# Minibinder mutations against a YHS domain-containing protein

The target is a YHS domain-containing protein from Methylobacterium.

Target sequence: MWLTRRNLLAIAGAALPGAAAGAPGAPGGLALRGFDAVSYFLPYGPQAGSPAHEIAWRGRGWRFASASNRAAFARDPEVYAPRLGGHDPVGVLEGRIVDADPLVFALFEGRLYLFRDSARRDRMIAGLAEEPGLIVRAESLWPKLDRLQDGEPG

Starting binder sequence: MIDFKDIKSEEDVIEFLREAKENAVKPMELYAAKQAIKESGDKELLEKFKEKVVEILGSFSNQQ

Structure prediction before any mutation:
């Protein structure tokens, strides 16, 4: 019959203590598709996070490019986490939940906002020059929209 | 660092917007700059400001 080699690699999962101690994903999955939330506030833009530097927060796994960034997030997670649950602010202003691309972002008033695409980001930026309260309005609309996503009536 | 009331040329607009991007955009400052240019009566500069707002603040690659 055929060889034994193929099925012998299946036991690698019982290996070193550190391999199993890699940060298991939180129940809600990986925030920002694994991009480092702190790195958005640094000069070189968003960086991919590592499983070696992970923290569970608000039911999601958050990864960081360094231990320093993980520590910064751990001290003040609400400062670095994207606003509006990481959803597109243009969508929120329209009463819709629109998924965002973690590489399409802007910082308004020192807070992180993500967008589905650059056209939506451009619309928001142009709108803010005409109506600076657009961000405040999006933030005020978000709690109701968030509850509708959970299946609650308004 | 250029104050929004001192914006008088396209170069001033670019400098103002690059600093706003580096310091995390404050929407009220964008609005104040737009209003100051509008009140100056320089319609050409106002249109340049609106164009540069999107161009400069809409691209994270222009941060440097």
């Amino acid at each position: 019959m055929w060889l034994t080699r193929r099925n012998l690699l299946a036991i690698a999962g019982a290996a070193l203590p550190g391999a199993a101690a890699g940060a298991p994903g939180a129940p809600g999955g990986l925030a920002l598709r694994g991009f480092d939330a702190v790195s958005y506030f640094l000069p070189y833009g968003p960086q991919a996070g590592s499983p070696a530097h992970e923290i569970a927060w608000r039911g999601r796994g958050w990864r960081f490019a360094s231990a320093s960034n993980r520590a910064a997030f751990a001290r003040d997670p609400e400062v670095y986490a994207p606003r509006l649950g990481g959803h597109d602010p243009v969508g929120v202003l329209e009463g819709r939940i629109v998924d965002a691309d973690p590489l399409v972002f802007a910082l308004f008033e020192g807070r992180l906002y993500l967008f589905r695409d650059s056209a939506r980001r451009d619309r928001m930026i142009a709108g803010l020059a005409e109506e600076p309260g657009l961000i405040v309005r999006a933030e005020s609309l978000w709690p109701k929209l968030d509850r509708l996503q959970d299946g609650e009536p308004g | 660092m250029i104050d929004f009331k001192d914006i008088k040329s396209e170069e001033d607009v670019i400098e103002f917007l690059r600093e706003a991007k580096e310091n995390a955009v404050k929407p009220m400052e964008l609005y104040a700059a737009k209003q100051a240019i509008k009140e100056s009566g320089d319609k050409e500069l106002l249109e340049k400001f609106k164009e540069k707002v999107v161009e400069i603040l809409g691209s994270f690659s222009n941060q440097q």

All structures and binding outcomes described here come from computation, and none has been measured.

## Gly58→Glu

What happens when Gly58, in helix 3 of the starting binder, becomes glutamate?

Prediction: The mutant ranks far lower. The backbone of Gly58 hydrogen-bonds to target Arg121, and a side chain may crowd that close approach, even with a charge that complements arginine. The starting binder remains the template, the best design so far, on which each mutant is built and against which it is judged.

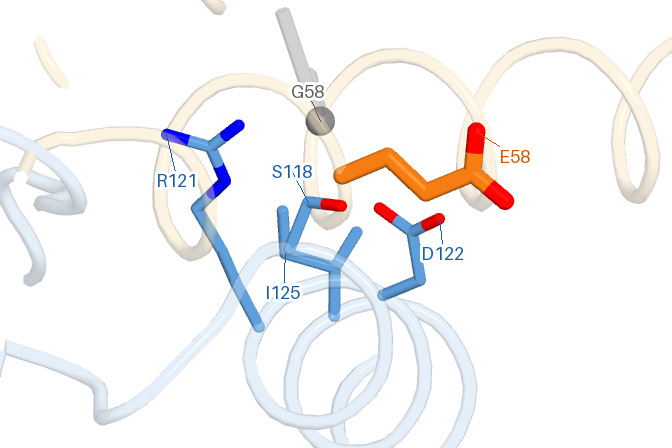
Gly58→Glu with target Arg121, Asp122 and Ile125, showing the old residue in gray, the new one in orange and the target's residues in blue. Dashes in these pictures mark polar contacts in a single prediction; a bond that most other predictions lack is treated as absent in the text.

## Gln64→Trp

How does tryptophan fare in place of Gln64, at the binder's C-terminus?

Prediction: It is predicted to destabilize the complex greatly. Gln64 has no lasting contact with the target, and the mutant cannot be placed reliably, so the contacts do not explain the loss.

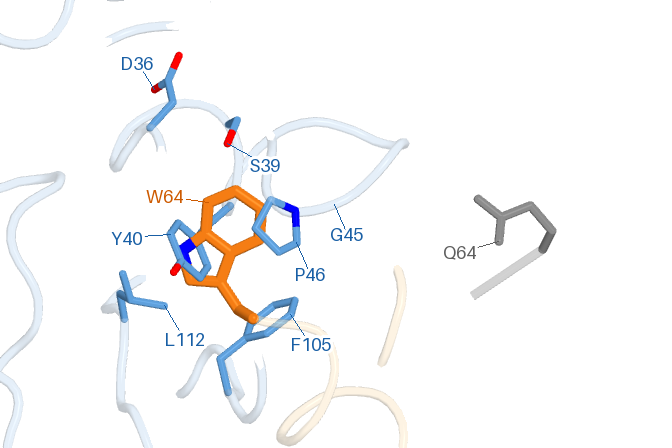
Gln64→Trp with target residues including Tyr40, Pro46 and Phe105.

## Pro27→Phe

What if phenylalanine replaces Pro27, at the start of the binder's helix 2?

Prediction: Predicted binding is much weaker. Proline's compact ring nestles against target Glu109, Leu128 and Pro132, while the mutant has no dependable binding position. Phenylalanine may be a poor fit here, and it also gives up proline's restraint on the backbone.

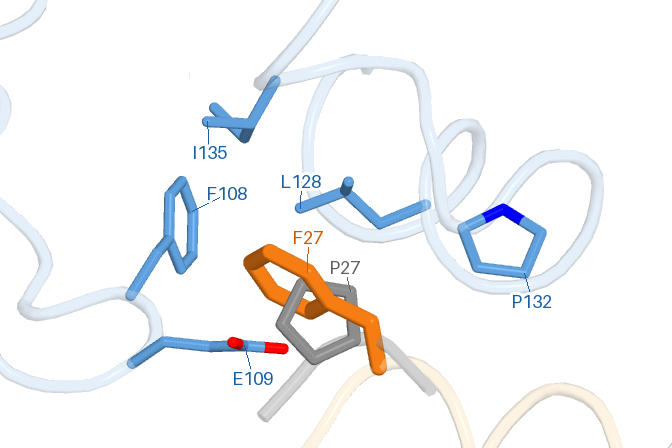
Pro27→Phe with target Glu109, Leu128 and Pro132.

## Val25→Leu and Val54→Arg

What comes of pairing leucine at the binder's loop position 25 with arginine at position 54 in helix 3?

Prediction: This mutant is expected to be a far weaker binder. In the template, Val25 lies against target Phe108 and forms backbone-to-backbone hydrogen bonds with target Leu107 and Glu109, while Val54 meets target Asp122 and Ala126. Either longer side chain could disturb the fit, but their effects cannot be separated.

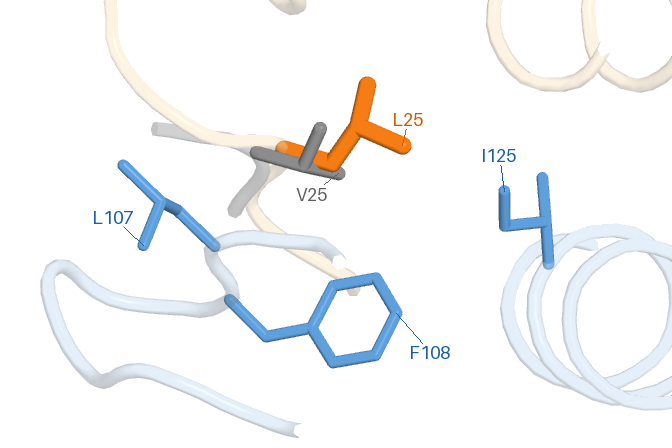
Val25→Leu with target Leu107, Phe108 and Ile125.

## Lys26→Gln and Leu57→Ile

How does the binder respond to glutamine at loop position 26 together with isoleucine at position 57 in helix 3?

Prediction: It ranks lower, so the pair is set aside. Lys26 rests against target Glu109, and Leu57 against target Ile125. One mutation removes a positive charge beside an acidic residue and the other reshapes a hydrophobic contact. The mutant's placement is uncertain, and this comparison alone cannot say which matters.

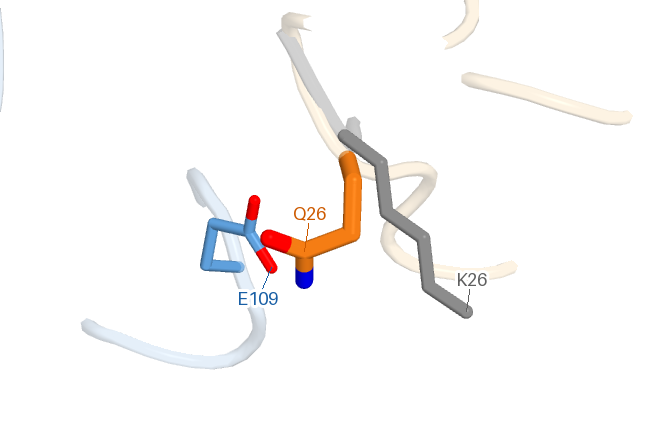
Lys26→Gln with target Glu109.

## Lys50→Arg and Val53→Ala

What if the binder's helix 3 takes both arginine at position 50 and alanine at position 53?

Prediction: The mutant is predicted to bind much more weakly. Lys50 only grazes target Glu130, whereas Val53 sits against target Ile125. Alanine may be too short to keep that hydrophobic contact, although the arginine could also contribute to the loss.

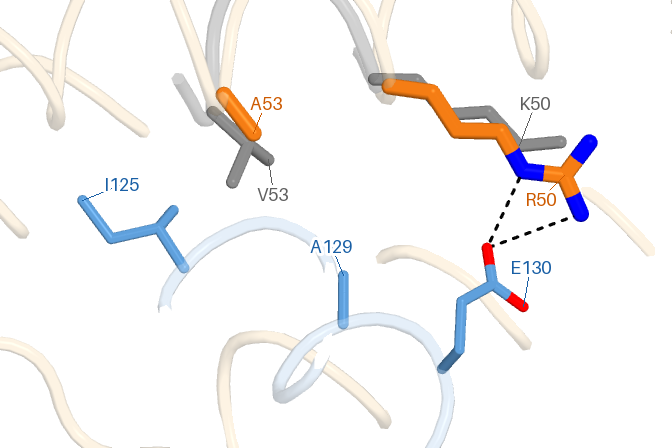
Lys50→Arg and Val53→Ala with target Ile125, Ala129 and Glu130.

## Pro27→Val

How does valine compare with proline at binder position 27?

Prediction: It ranks far lower. No reliable arrangement takes the place of proline's contacts with target Glu109, Leu128 and Pro132. Since both small valine and large phenylalanine fare poorly, proline's ring shape or backbone restraint probably matters more than hydrophobicity alone.

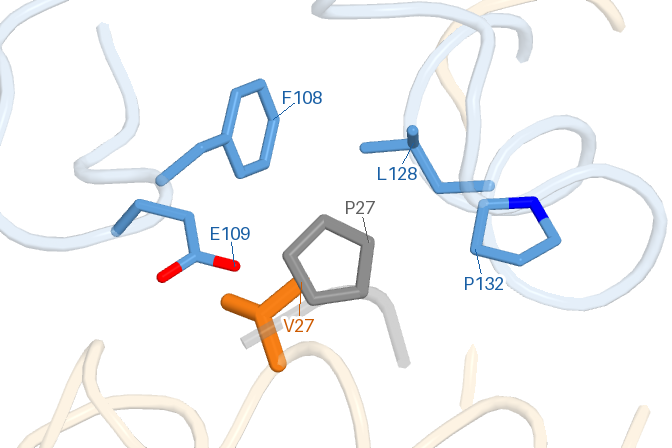
Pro27→Val with target Glu109, Leu128 and Pro132.

## Ala24→Met

What does methionine do in place of Ala24, in the loop before the binder's helix 2?

Prediction: It is predicted to stabilize the complex, and Met24 joins the template. Alanine touches only target Leu107. Methionine keeps that contact, reaches target Phe41 and Gly110, and gains a backbone-to-backbone hydrogen bond with target Glu109. Its long, flexible side chain plausibly covers hydrophobic surface beyond alanine's reach, which may also settle the loop against the target's backbone.

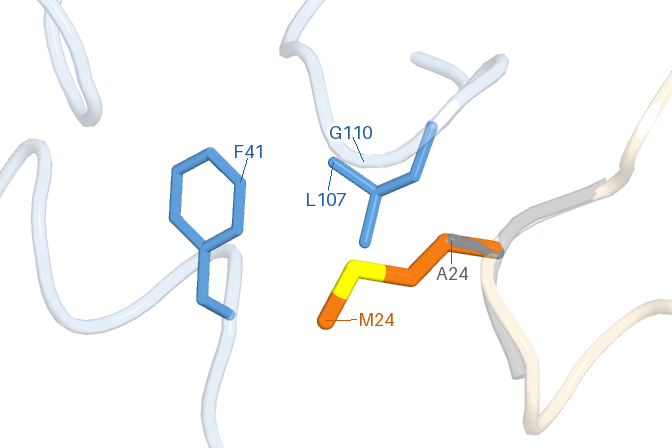
Ala24→Met with target Phe41, Leu107 and Gly110.

## Met28→Trp

What follows when Met28, in the binder's helix 2, becomes tryptophan?

Prediction: Predicted binding is far weaker than the new template's. Met28 leans on target Pro132, and the mutant finds no well-defined position. Aromatic rings often stack well on proline, but this site may need a slimmer, more adaptable side chain.

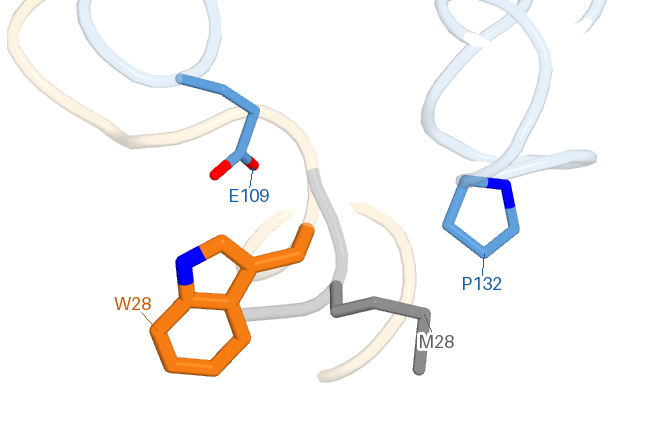
Met28→Trp with target Glu109 and Pro132.

## Tyr31→Val

What is the effect of exchanging Tyr31, one turn further along the binder's helix 2, for valine?

Prediction: A much weaker binder is expected. Tyrosine spans target Glu130 and Pro132. Valine probably cannot cover the same surface, and its branching next to the backbone is less favorable in a helix.

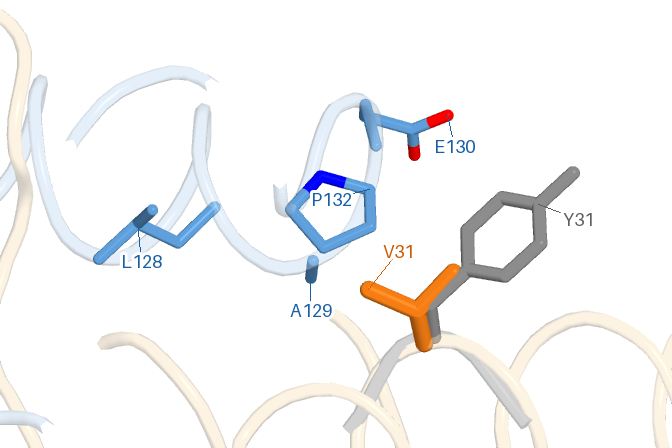
Tyr31→Val with target Ala129, Glu130 and Pro132.

## Leu57→Tyr

How does tyrosine fare at binder position 57?

Prediction: The mutation is predicted to destabilize the complex severely. Leucine makes an aliphatic contact with target Ile125, whereas the mutant's binding geometry is unresolved. A rigid ring with a polar tip may fit badly between the binder and target helices.

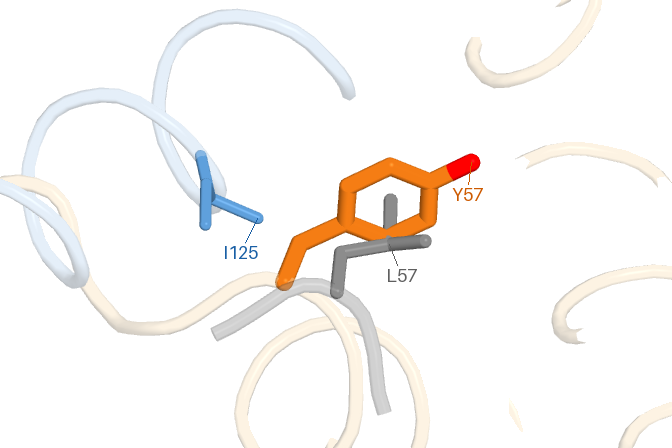
Leu57→Tyr with target Ile125.

## Tyr31→Arg

What if arginine takes the place of binder Tyr31?

Prediction: This mutant ranks far lower, and tyrosine stays. Arginine could in principle pair with target Glu130, but no convincing complex emerges. Together with the valine result, this suggests that the surface across target Glu130 and Pro132 prefers a broad aromatic ring.

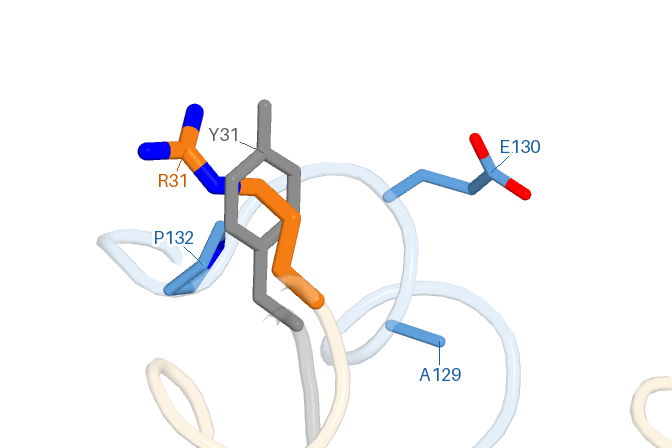
Tyr31→Arg with target Ala129, Glu130 and Pro132.

## Leu57→Ile

What happens when binder Leu57 becomes isoleucine as a single mutation?

Prediction: The mutant is predicted to bind more tightly, and Ile57 is carried forward with Met24. Both isomers contact target Ile125, so the gain may come from a closer match in shape, without tyrosine's bulk. This points to Lys26→Gln as the likely liability in the earlier pair, although that mutant also lacks Met24.

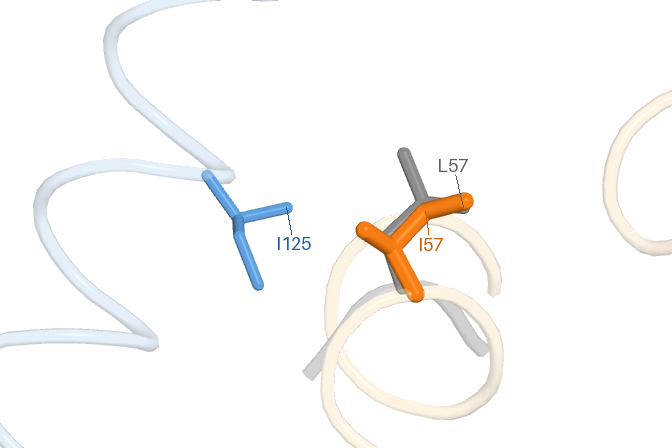
Leu57→Ile with target Ile125.

## Lys26→His

How does histidine compare with lysine at the binder's loop position 26?

Prediction: Predicted binding becomes much weaker. Lysine offers target Glu109 a long, flexible, positively charged neighbor. Histidine is shorter and mostly neutral, and may be unable to reproduce that contact.

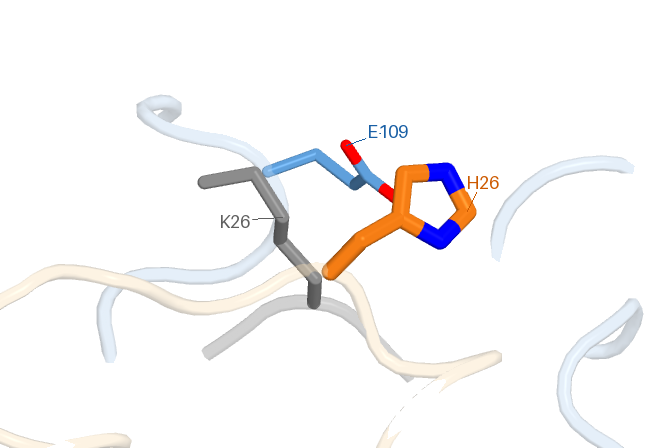
Lys26→His with target Glu109.

## Phe4→Pro and Phe60→Ser

What results from replacing two loop phenylalanines in the binder, Phe4 with proline and Phe60 with serine?

Prediction: The mutant ranks higher, and both mutations enter the template. Position 4 has no persistent target contact before or after. Phe60 touches target Phe105, a contact that serine gives up, so the contacts do not account for the gain. The binder's own conformation may be involved, and neither mutation can be credited alone.

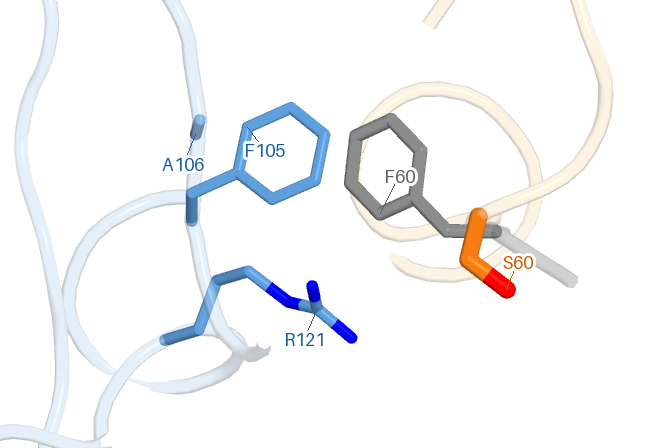
Phe60→Ser with target Phe105, Ala106 and Arg121.

## Gln63→Phe

What does phenylalanine do in place of Gln63, in the binder's tail?

Prediction: Predicted binding is about the same, and the template keeps Gln63. Glutamine has no regular partner on the target, while phenylalanine reaches target Pro43. The cost of holding a flexible tail in place may offset the added contact.

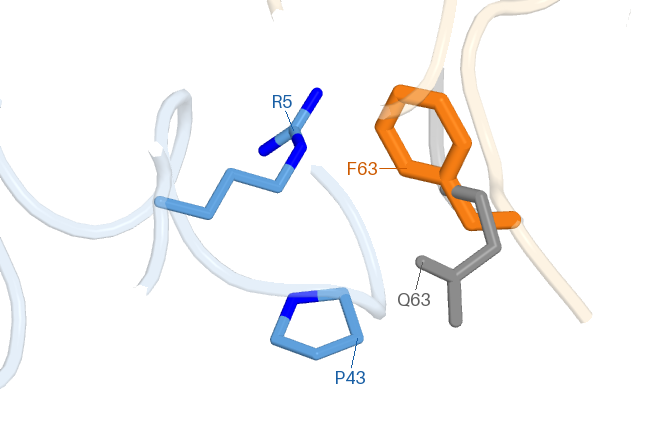
Gln63→Phe with target Arg5 and Pro43.

## Lys26→Pro

What if binder Lys26 becomes proline?

Prediction: The mutant is expected to be a far weaker binder. Like glutamine and histidine, proline lacks lysine's reach and full positive charge beside target Glu109. It may also distort the loop that hydrogen-bonds to the target's backbone.

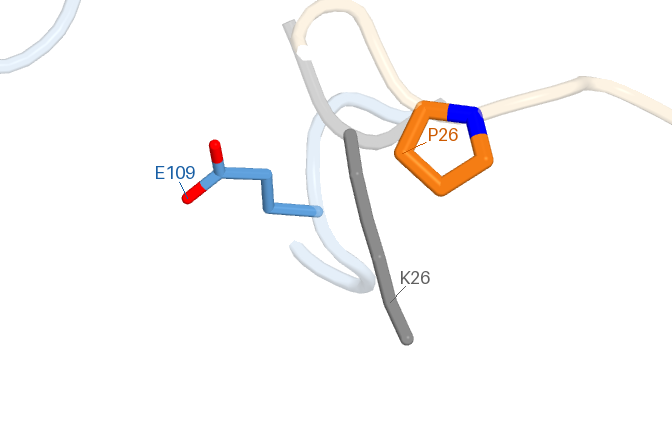
Lys26→Pro with target Glu109.

## Val53→Phe

How does the binder respond to phenylalanine at position 53 in helix 3?

Prediction: It is predicted to bind far more weakly. In the current template, Val53 only brushes target Ile125 and Ala129, and the phenylalanine mutant has no trustworthy placement. A light contact need not mean spare room, and the ring may force the helices apart.

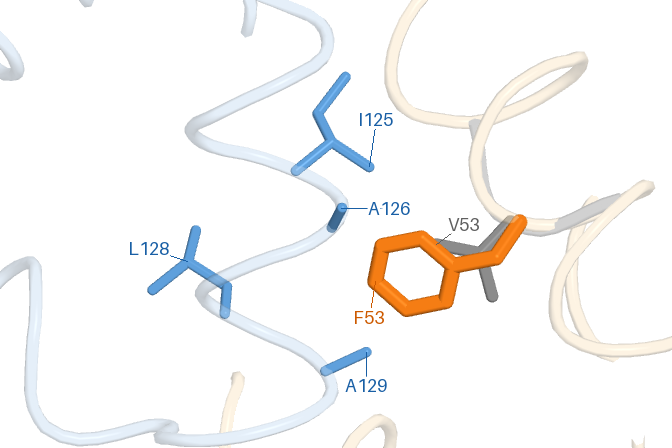
Val53→Phe with target Ile125, Ala126, Leu128 and Ala129.

## Val53→Leu

What is the effect of leucine at binder position 53?

Prediction: The mutant ranks about level with the template, which keeps Val53. Leucine makes fuller contact with target Ile125, but binder Lys34 loses its contact with target Ala129, as does binder Val54 with target Ala126. The local gain and the losses elsewhere appear to cancel.

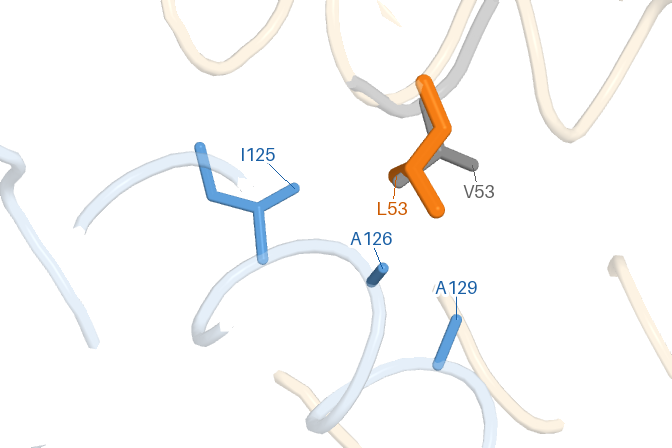
Val53→Leu with target Ile125, Ala126 and Ala129.

## Which design ranks highest overall?

The best design carries Phe4→Pro, Ala24→Met, Leu57→Ile and Phe60→Ser, and its predicted binding is far stronger than the starting binder's.

Final binder sequence: MIDPKDIKSEEDVIEFLREAKENMVKPMELYAAKQAIKESGDKELLEKFKEKVVEIIGSSSNQQ

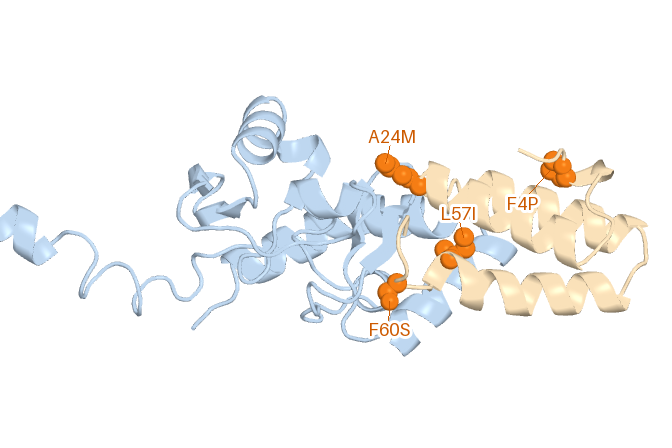
The final complex, with the target in pale blue, the binder in pale orange and the side chains that differ from the start as orange spheres.

## What does this target want from a binder?

The predictions favor a binder loop that hydrogen-bonds, backbone to backbone, with target Glu109 and Gly110. Within it, a long hydrophobic side chain at position 24, here methionine, covers target Phe41 and Leu107, and Val25 meets target Phe108. Beside target Glu109, the long, positive Lys26 is preferred to the replacements tried.

In the binder's helix 2, the favored residues are rigid Pro27, flexible Met28 and aromatic Tyr31, all gathered around target Pro132. Leu30 contacts target Ala129 and Lys34 forms a salt bridge with target Glu130, though neither is tested by mutation.

In helix 3, the predictions favor compact residues facing the target's helix: Ile57 against target Ile125, valine or leucine at position 53, and Gly58 with its backbone bonded to target Arg121. Val54 contacts target Asp122 and Ala126, but like Val25 it is varied only in a pair.

The predictions argue against large aromatics at binder positions 27, 28, 53, 57 and 64, glutamate at 58, and loss of the ring at 31. Aromatic contacts from tail positions 60 and 63 appear dispensable, so the favored design relies on a close fit from the central loop and helices 2 and 3.